The starting design is a 121-residue nanobody (VHH) set against an HPr family phosphocarrier protein from Oscillospiraceae.

Target sequence: MYSTNIAISGIEKARAFVALTAKYPQIKITLNHNEYSIDAHSIIGILSLDLSKPIYLEAESDDMDAFIEELKPFTV

Starting nanobody: EVQLVESGGGLVQPGGSLTLSCAASGSLARFKAAAWYRQAPGKKRELVAGIGASGLALYMDSVKGRFTISRDNAKNSVYLQMNSLRAEDTAVYYCTAHNPIPGSVELPSYWGQGTLVTVSS

The predicted pose of the binder on its target:
């Protein structure tokens, strides 16, 4: 289990984040904001969140090292 | 009972324009996000455009600059303005809407019946 806060504010970061999660379909990724939780592999789910604020990311997989490295630009 | 109603499809010439509409009712009123997908014969359904609660819009690369997704919250509606249409835009266009449920990771996804857009001489 890995968790961190991320920022996906703006169109370019949102597009980059969607592309990142698409590279790792095997990782269970949940985005949490207030009382809402969504599957990070759902583009429309991501769009349903208030992206102007930090989002709490949780990831679960047997092998996440590459994902965590690529996630660093979004980490706050 | 949840319903999504698409309209606006039809036959147009290349270079033409169409506006697709999608009206949400029931539990999808005040949807947080919505999207248009399309499926051409023999191809998988693909995302065309999505629009979020903040008004942030995403488009597939092939439609950028030609298509515009918008929403009218007072009418619980989402629109796809399609300009400079090409033959490869021929497809059945589907509307979806999403309204996340507090305390749940699952985001319900509801689909309309689709509306056919044919771009042909």
């Amino acid at each position: 289990m890995y968790s961190t806060n991320i920022a996906i504010s703006g169109i370019e970061k949102a597009r980059a984040f969607v592309a990142l999660t698409a590279k790792y379909p095997q990782i269970k990724i949940t985005l949490n904001h207030n009382e809402y939780s969504i599957d990070a592999h759902s583009i429309i789910g991501i769009l349903s969140l208030d992206l102007s604020k930090p989002i709490y990311l949780e990831a679960e997989s047997d092998d996440m090292d590459a994902f965590i490295e690529e996630l660093k630009p979004f980490t706050v | 009972e949840v319903q999504l109603v698409e309209s606006g499809g039809g036959l147009v010439q290349p270079g033409g324009s169409l506006t697709l509409s999608c009206a949400a009712s029931g539990s999808l009123a005040r949807f947080k996000a919505a999207a248009w997908y399309r499926q051409a014969p023999g191809k998988k359904r693909e995302l065309v455009a999505g629009i979020g609660a903040s008004g942030l819009a995403l488009y597939m690369d092939s439609v950028k600059g030609r298509f515009t997704i918008s929403r009218d919250n007072a009418k619980n509606s989402v629109y796809l303005q399609m300009n400079s249409l090409r033959a490869e835009d021929t497809a059945v266009y589907y509307c979806t809407a999403h309204n996340p449920i507090p305390g749940s990771v699952e985001l319900p996804s509801y689909w309309g019946q689709g509306t056919l857009v044919t771009v042909s001489s």

None of these binders has been made or tested; every structure and binding effect is computed. Residues are numbered sequentially along each chain, not by an antibody scheme.

The nanobody sits over a target helix carrying Ile43, Ile44, Leu47 and Ser48. In CDR1, Lys32 and Ala33 rest on target Ser48. In CDR2, Ala53 makes a backbone hydrogen bond with target Leu47, while Leu56 and Leu58 lie against that leucine and target Ile11. CDR3 puts His98 on target Ile44 and runs along target Glu35, Tyr36 and Ser37. In the framework, the binder's own Leu47 meets target Ile43, and Asp61 forms a salt bridge with target Arg15. This design is the first lead, and mutations carry forward only when they improve on the current lead.

Round 1 pairs G52L with P102N. Set against the current lead, the variant is predicted to be a far weaker binder. Binder Gly52 grazes target Leu47 in the lead, and Pro102 rests on target Glu35 and Tyr36. The variant cannot be placed reliably, so there are no new contacts to read. Added bulk in CDR2 or the loss of proline's packing could be responsible.

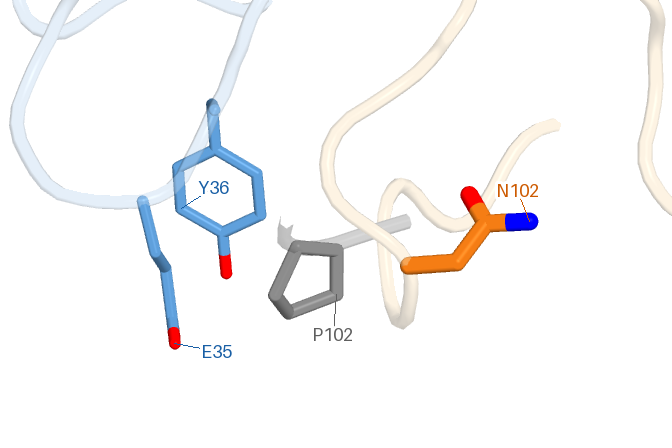
P102N beside target Glu35 and Tyr36, with the old side chain in gray, the new one in orange and target residues in blue. Here and below, any dashes link polar atoms that lie close in one sampled model; the text goes by what most predictions agree on, which may be fewer bonds.

Round 2 tries A53F and P100H, which together appear inconsequential for predicted binding. Binder Phe53 keeps the backbone hydrogen bond with target Leu47 and adds contact with target Asp50. His100 covers target Tyr36 and Ser48 as proline does, and also hydrogen bonds to the serine. The extra contacts bring no net benefit, and neither mutation is kept.

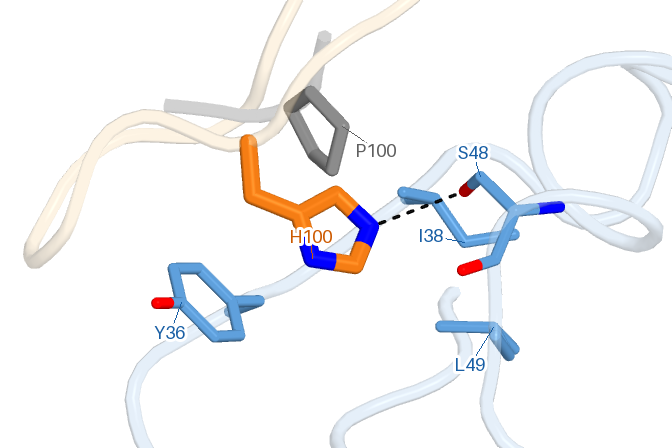
P100H among target Tyr36, Ile38, Ser48 and Leu49.

Round 3 introduces G50R and G103L. With these, the binder is expected to grip the target far worse. In the lead, Gly50 just reaches target Leu47, and Gly103 pairs its backbone with that of target Glu35. No dependable binding mode emerges for the variant. Either glycine may occupy a spot with little room for a large side chain.

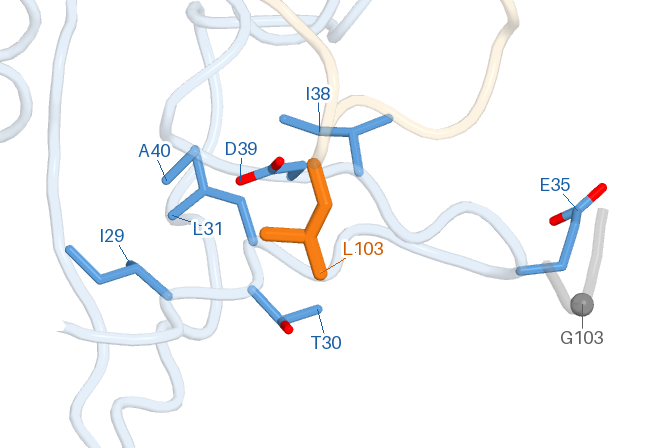
G103L laid onto the earlier design's pose, near target Thr30, Leu31, Glu35 and Ile38.

In round 4, under L56R and P102D, the modelled affinity moves sharply downward. Binder Leu56 lies on target Ile11 and Leu47 in the lead, and Pro102 on target Glu35 and Tyr36. The variant's placement is uncertain, but both mutations look chemically mismatched: arginine brings a charge to a hydrophobic patch, and aspartate would face another acid.

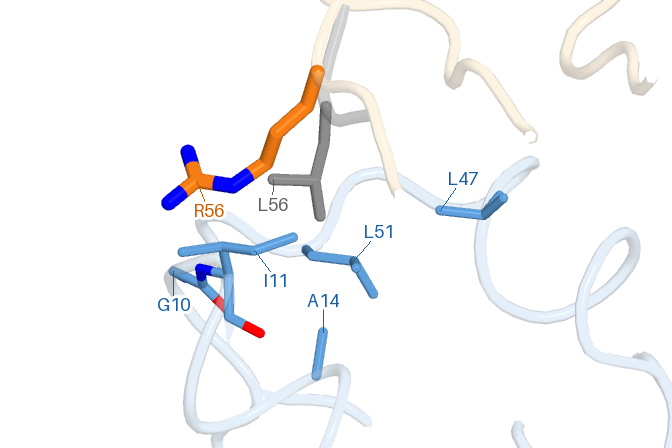
L56R overlaid on the earlier design's pose, with target Gly10, Ile11, Ala14, Leu47 and Leu51.

Round 5 makes A33K and G52N, and predicted binding is greatly reduced. Binder Ala33 fits against target Leu47 and Ser48 in the lead, with Gly52 at the edge of the same leucine. The variant finds no convincing pose. A long, charged lysine may not fit where a methyl group sits, though this round cannot separate the two mutations.

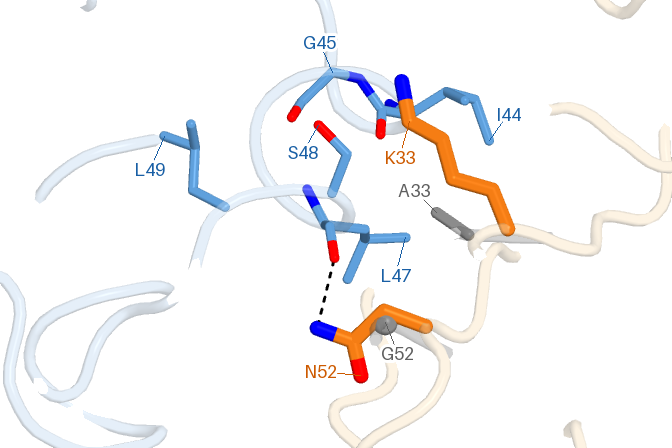
A33K and G52N near target Ile44, Gly45, Leu47, Ser48 and Leu49.

Round 6, note on G52V and A57L: computed binding goes down. In the lead, Gly52 and Ala57 only brush target Leu47 and Ile11, respectively. Larger hydrophobic side chains might seem able to tighten those contacts, but the variant has no trustworthy pose, and the cause of the loss stays open.

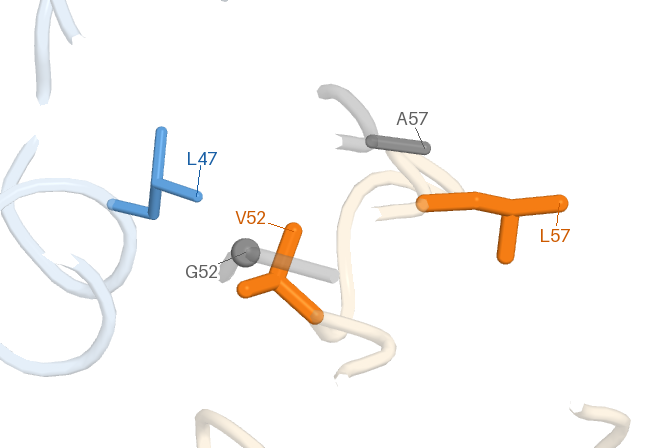
G52V and A57L with target Leu47.

Round 7 combines L58M and P100L. Compared with the current lead, this variant is a stronger predicted binder. Binder Leu58 contacts target Ile11, Arg15 and Leu47; Met58 keeps the last two and reaches target Ala14, Val18 and Ile43. Its longer, flexible chain plausibly fits better across the two helices. Leu100 retains proline's partners, target Tyr36 and Ser48, while binder Leu47 and Leu107 both gain contact with target Ile44. Neither mutation can be credited alone, and both enter the lead.

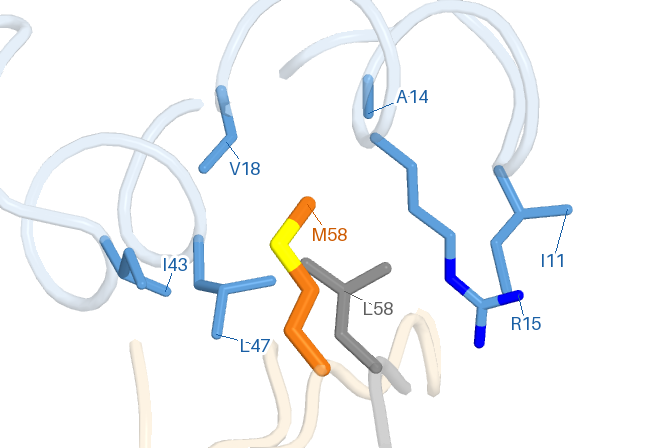
L58M among target Ile11, Ala14, Arg15, Val18, Ile43 and Leu47.

Round 8 brings G103A and S104E, which appear detrimental to modelled binding. The backbone hydrogen bond from binder Gly103 to target Glu35 gives way to a glancing contact from alanine. Ser104 skims target Ser37, whereas Glu104 has no steady partner. Further along, Val105 comes off target Ser37, and Leu107 off target Ile44 and Gly45, suggesting that this stretch of CDR3 has shifted.

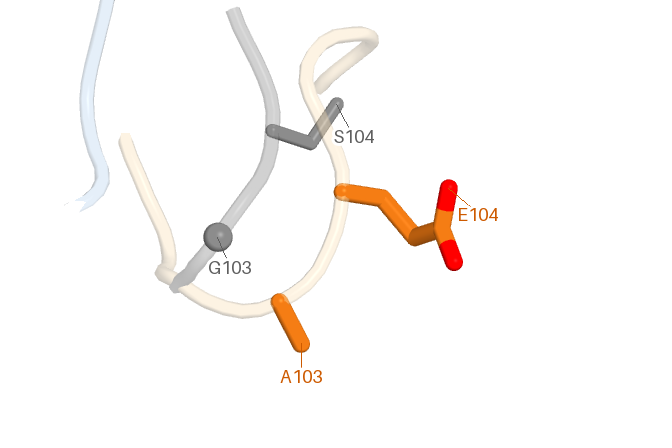
G103A and S104E, with the old binder laid onto the new pose and no target residue near enough to draw.

Round 9 applies G52N and L56M. With them, the binder is predicted to grip the target better. Where glycine hardly reaches target Leu47, Asn52 lies against it and hydrogen bonds to its backbone. Met56 keeps leucine's contacts with target Ile11 and Leu47 and extends to target Gly10, Ala14 and Leu51. These gains seem to outweigh binder Ala33 easing off target Leu47, and both mutations join the lead. Since Asn52 is accommodated here, A33K becomes the likelier culprit in round 5, although the background differs.

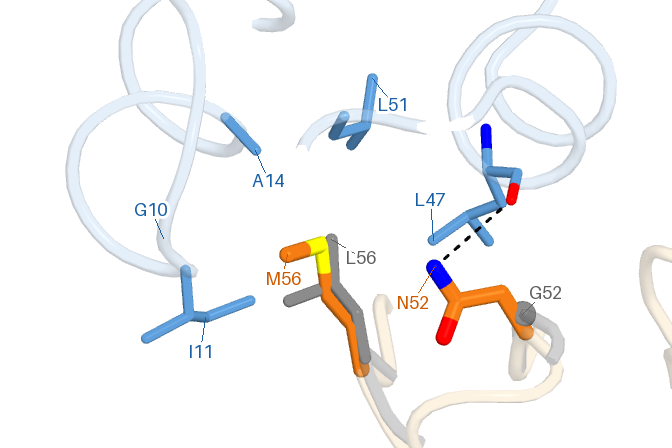
L56M and G52N beside target Gly10, Ile11, Ala14, Leu47 and Leu51.

In round 10, under V105T and L107F, the computed affinity moves downward. Binder Thr105 meets target Ser37 and Ile38 just as valine does, and Phe107 takes over leucine's contacts with target Ile44 and Gly45. The partners are unchanged and do not explain the loss. A hydroxyl at 105 or a rigid ring at 107 may suit these surfaces less well.

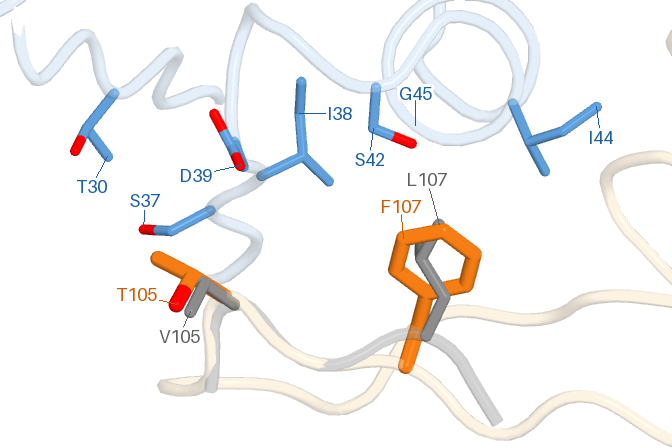
L107F and V105T near target Ser37, Ile38, Ile44 and Gly45.

Round 11 makes A35I and G103R. Following these, predicted binding is severely reduced. In the lead, Ala35 lightly touches target Ile44 and Gly103 holds the backbone hydrogen bond to target Glu35; the variant has no well-defined position. Every replacement of Gly103 so far accompanies a loss, which suggests the loop needs glycine, though crowding by Ile35 could also contribute.

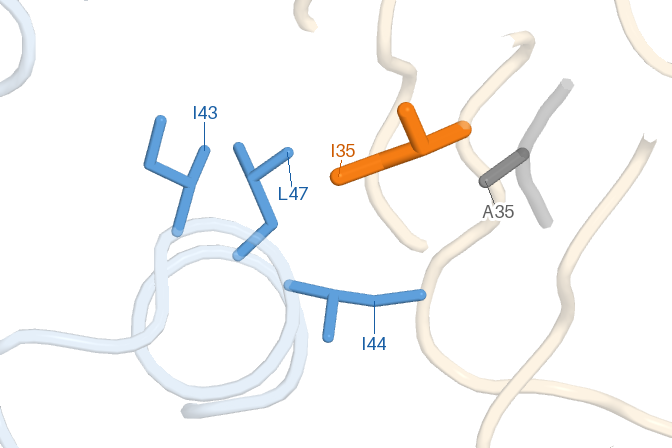
A35I with target Ile43, Ile44 and Leu47.

Round 12, note on A33Y and I101H: modelled binding goes down steeply. Binder Ala33 now sits in light contact with target Ile44, Leu47 and Ser48, and Ile101 grazes target Tyr36. The variant cannot be positioned with confidence. Tyrosine, like lysine earlier, may be too large for the gap between position 33 and the helix, but His101 is not cleared.

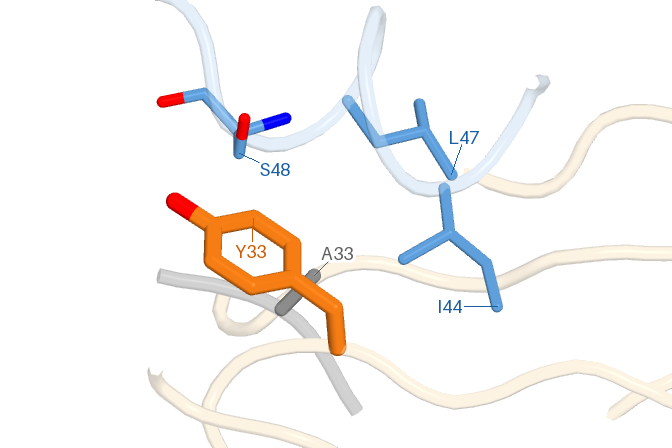
A33Y facing target Ile44, Leu47 and Ser48.

Round 13 tests N52G with M56N. The variant is predicted to be a weaker binder than the current lead. Gly52 gives up asparagine's hydrogen bond and close fit to target Leu47. Asn56 only skims target Ile11 and Leu47, leaving most of methionine's patch uncovered, and binder Lys64 comes near the like charge of target Arg15. The result fits a need for nonpolar bulk at 56, for the hydrogen bond at 52, or for both.

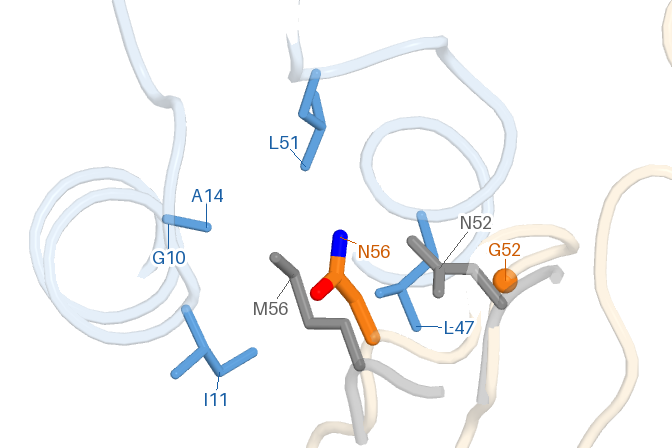
M56N and N52G beside target Gly10, Ile11, Ala14, Leu47 and Leu51.

Round 14 restores two starting residues through M58L and L100P, and the pair appears detrimental to predicted binding. Leu58 still meets target Arg15, Ile43 and Leu47 but lacks methionine's reach to target Ala14 and Val18. Pro100 has the same partners as leucine. Hydrogen bonds from binder Asn52 to target Leu47 and from the binder's Ala57 backbone to target Arg15 disappear, as does Leu107's contact with target Gly45. The round 7 pair therefore seems to help seat other residues too.

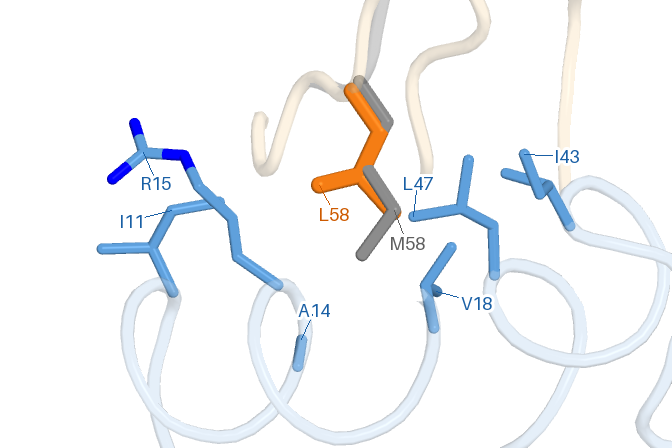
M58L among target Ile11, Ala14, Arg15, Val18, Ile43 and Leu47.

Round 15 introduces G50E and I51V. With these, the binder is expected to grip the target much worse. In the lead, Gly50 lies at the fringe of target Ile44 and Leu47, and Ile51 brushes the latter. No reliable complex emerges for the variant. Both charges have now accompanied large losses at position 50, so a bulky charged group probably sits badly against this hydrophobic helix, though neither was tried alone.

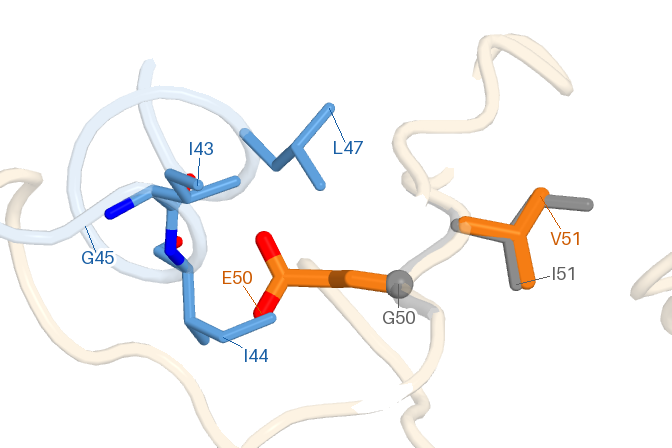
G50E and I51V laid onto the earlier design's pose, near target Ile43, Ile44, Gly45 and Leu47.

In round 16, under P102R and P108D, the predicted affinity moves upward. Binder Arg102 preserves proline's packing against target Glu35 and Tyr36 and adds a salt bridge to the glutamate. Position 108 has no steady target contact before or after, and the hydrogen bond between binder Ala57 and target Arg15 is lost. The salt bridge is the likeliest explanation, and one that Asn102 and Asp102 could not supply, but an indirect effect of Asp108 remains possible. Both mutations pass into the lead.

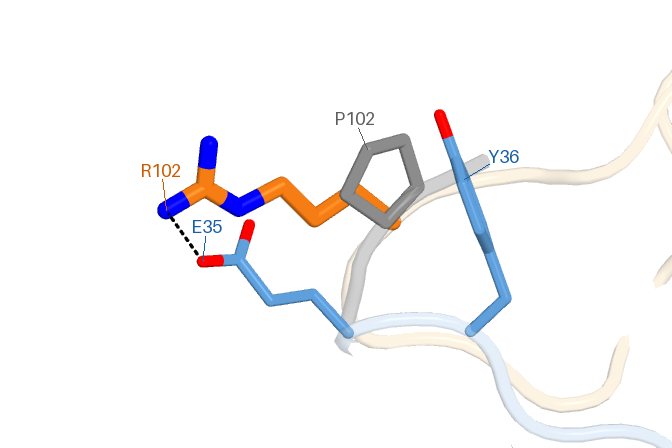
P102R beside target Glu35 and Tyr36.

Round 17 makes M56I and V105P, and computed binding is reduced. Binder Ile56 holds target Ile11 and Leu47 but loses methionine's contacts with target Gly10, Ala14 and Leu51. Pro105 scarcely reaches target Ser37 and Ile38, where valine fits closely. Isoleucine covers the same small patch as the original leucine, suggesting that reach matters at 56 as well as hydrophobicity, although either mutation could cause the drop.

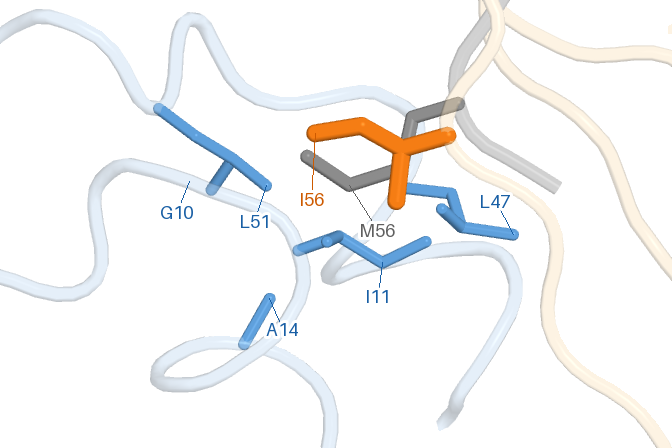
M56I with target Gly10, Ile11, Ala14, Leu47 and Leu51.

Round 18, note on K32Y and S104H: predicted binding falls a long way. Binder Lys32 leans on target Ser48 in the lead, and Ser104 has only slight contact with target Ser37. The variant has no credible pose, so contacts cannot show which new ring is poorly tolerated.

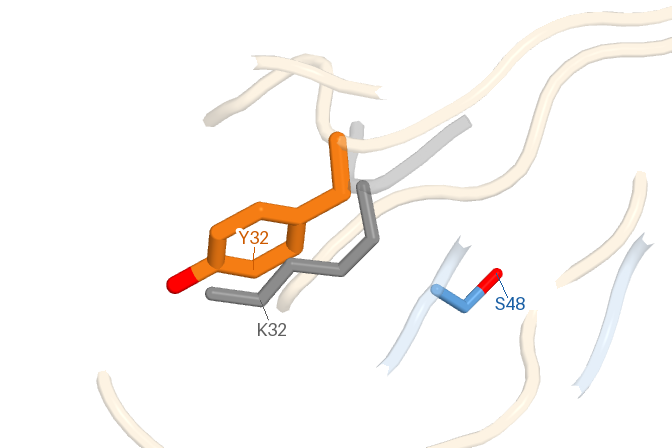
K32Y overlaid on the earlier design's pose, next to target Ser48.

Round 19 combines K32T and L107F. Set against the current lead, the variant is predicted to be a much weaker binder. Thr32 keeps lysine's contact with target Ser48 and adds a hydrogen bond, while Phe107 stays on target Ile44 and Gly45. These contacts do not account for the loss. Both rounds containing Phe107 fare poorly, but so do both that remove Lys32.

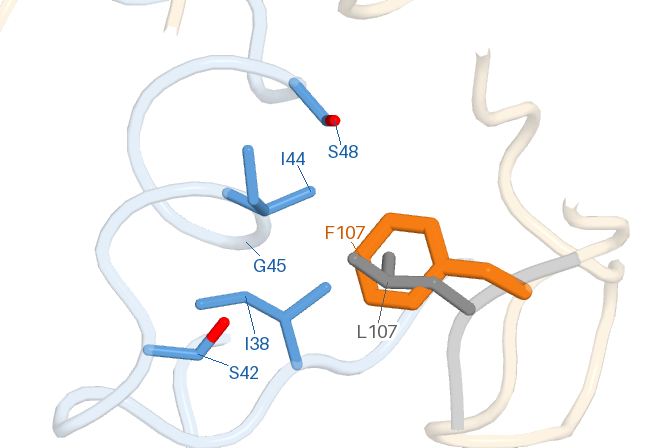
L107F among target Ile38, Ser42, Ile44, Gly45 and Ser48.

The best design overall is the lead from round 16, carrying G52N, L56M, L58M, P100L, P102R and P108D. It is predicted to bind far better than the start, and its interface is modelled with confidence.

Final nanobody: EVQLVESGGGLVQPGGSLTLSCAASGSLARFKAAAWYRQAPGKKRELVAGINASGMAMYMDSVKGRFTISRDNAKNSVYLQMNSLRAEDTAVYYCTAHNLIRGSVELDSYWGQGTLVTVSS

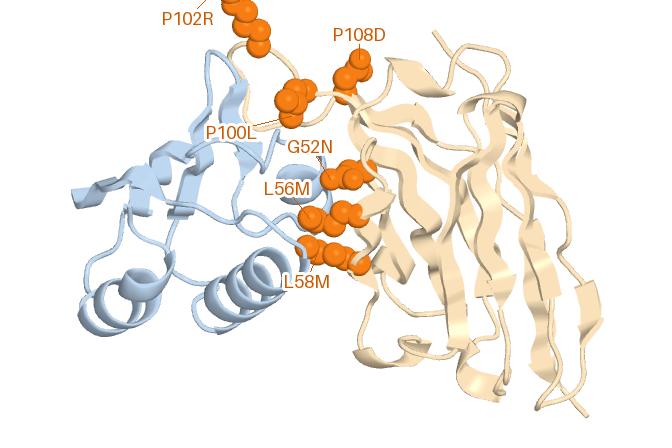
The whole final complex, with the target in pale blue, the binder in pale orange and side chains that differ from the start as orange spheres.

For this target, the predictions favor a binder that covers the hydrophobic face of its two helices with long, flexible, nonpolar side chains. Binder Met56 and Met58 do this, together spanning target Ile11, Ala14, Val18, Ile43, Leu47 and Leu51, while Asn52 supplies a hydrogen bond to the backbone of target Leu47. Binder Ala35, Leu47, His98 and Leu107 gather around target Ile44. Along the neighbouring strand, the favored CDR3 has aliphatic residues at 100 and 105 and a positive side chain at 102 to pair with target Glu35.

The predictions also favor keeping binder positions 33, 35 and 50 small, and retaining Lys32, Gly103 and Leu107. They disfavor charge at 50, branched hydrophobic residues at 52, polar or shorter residues at 56, an acid at 102 and proline at 105. Because every mutation comes with a partner, these preferences are inferences from pairs.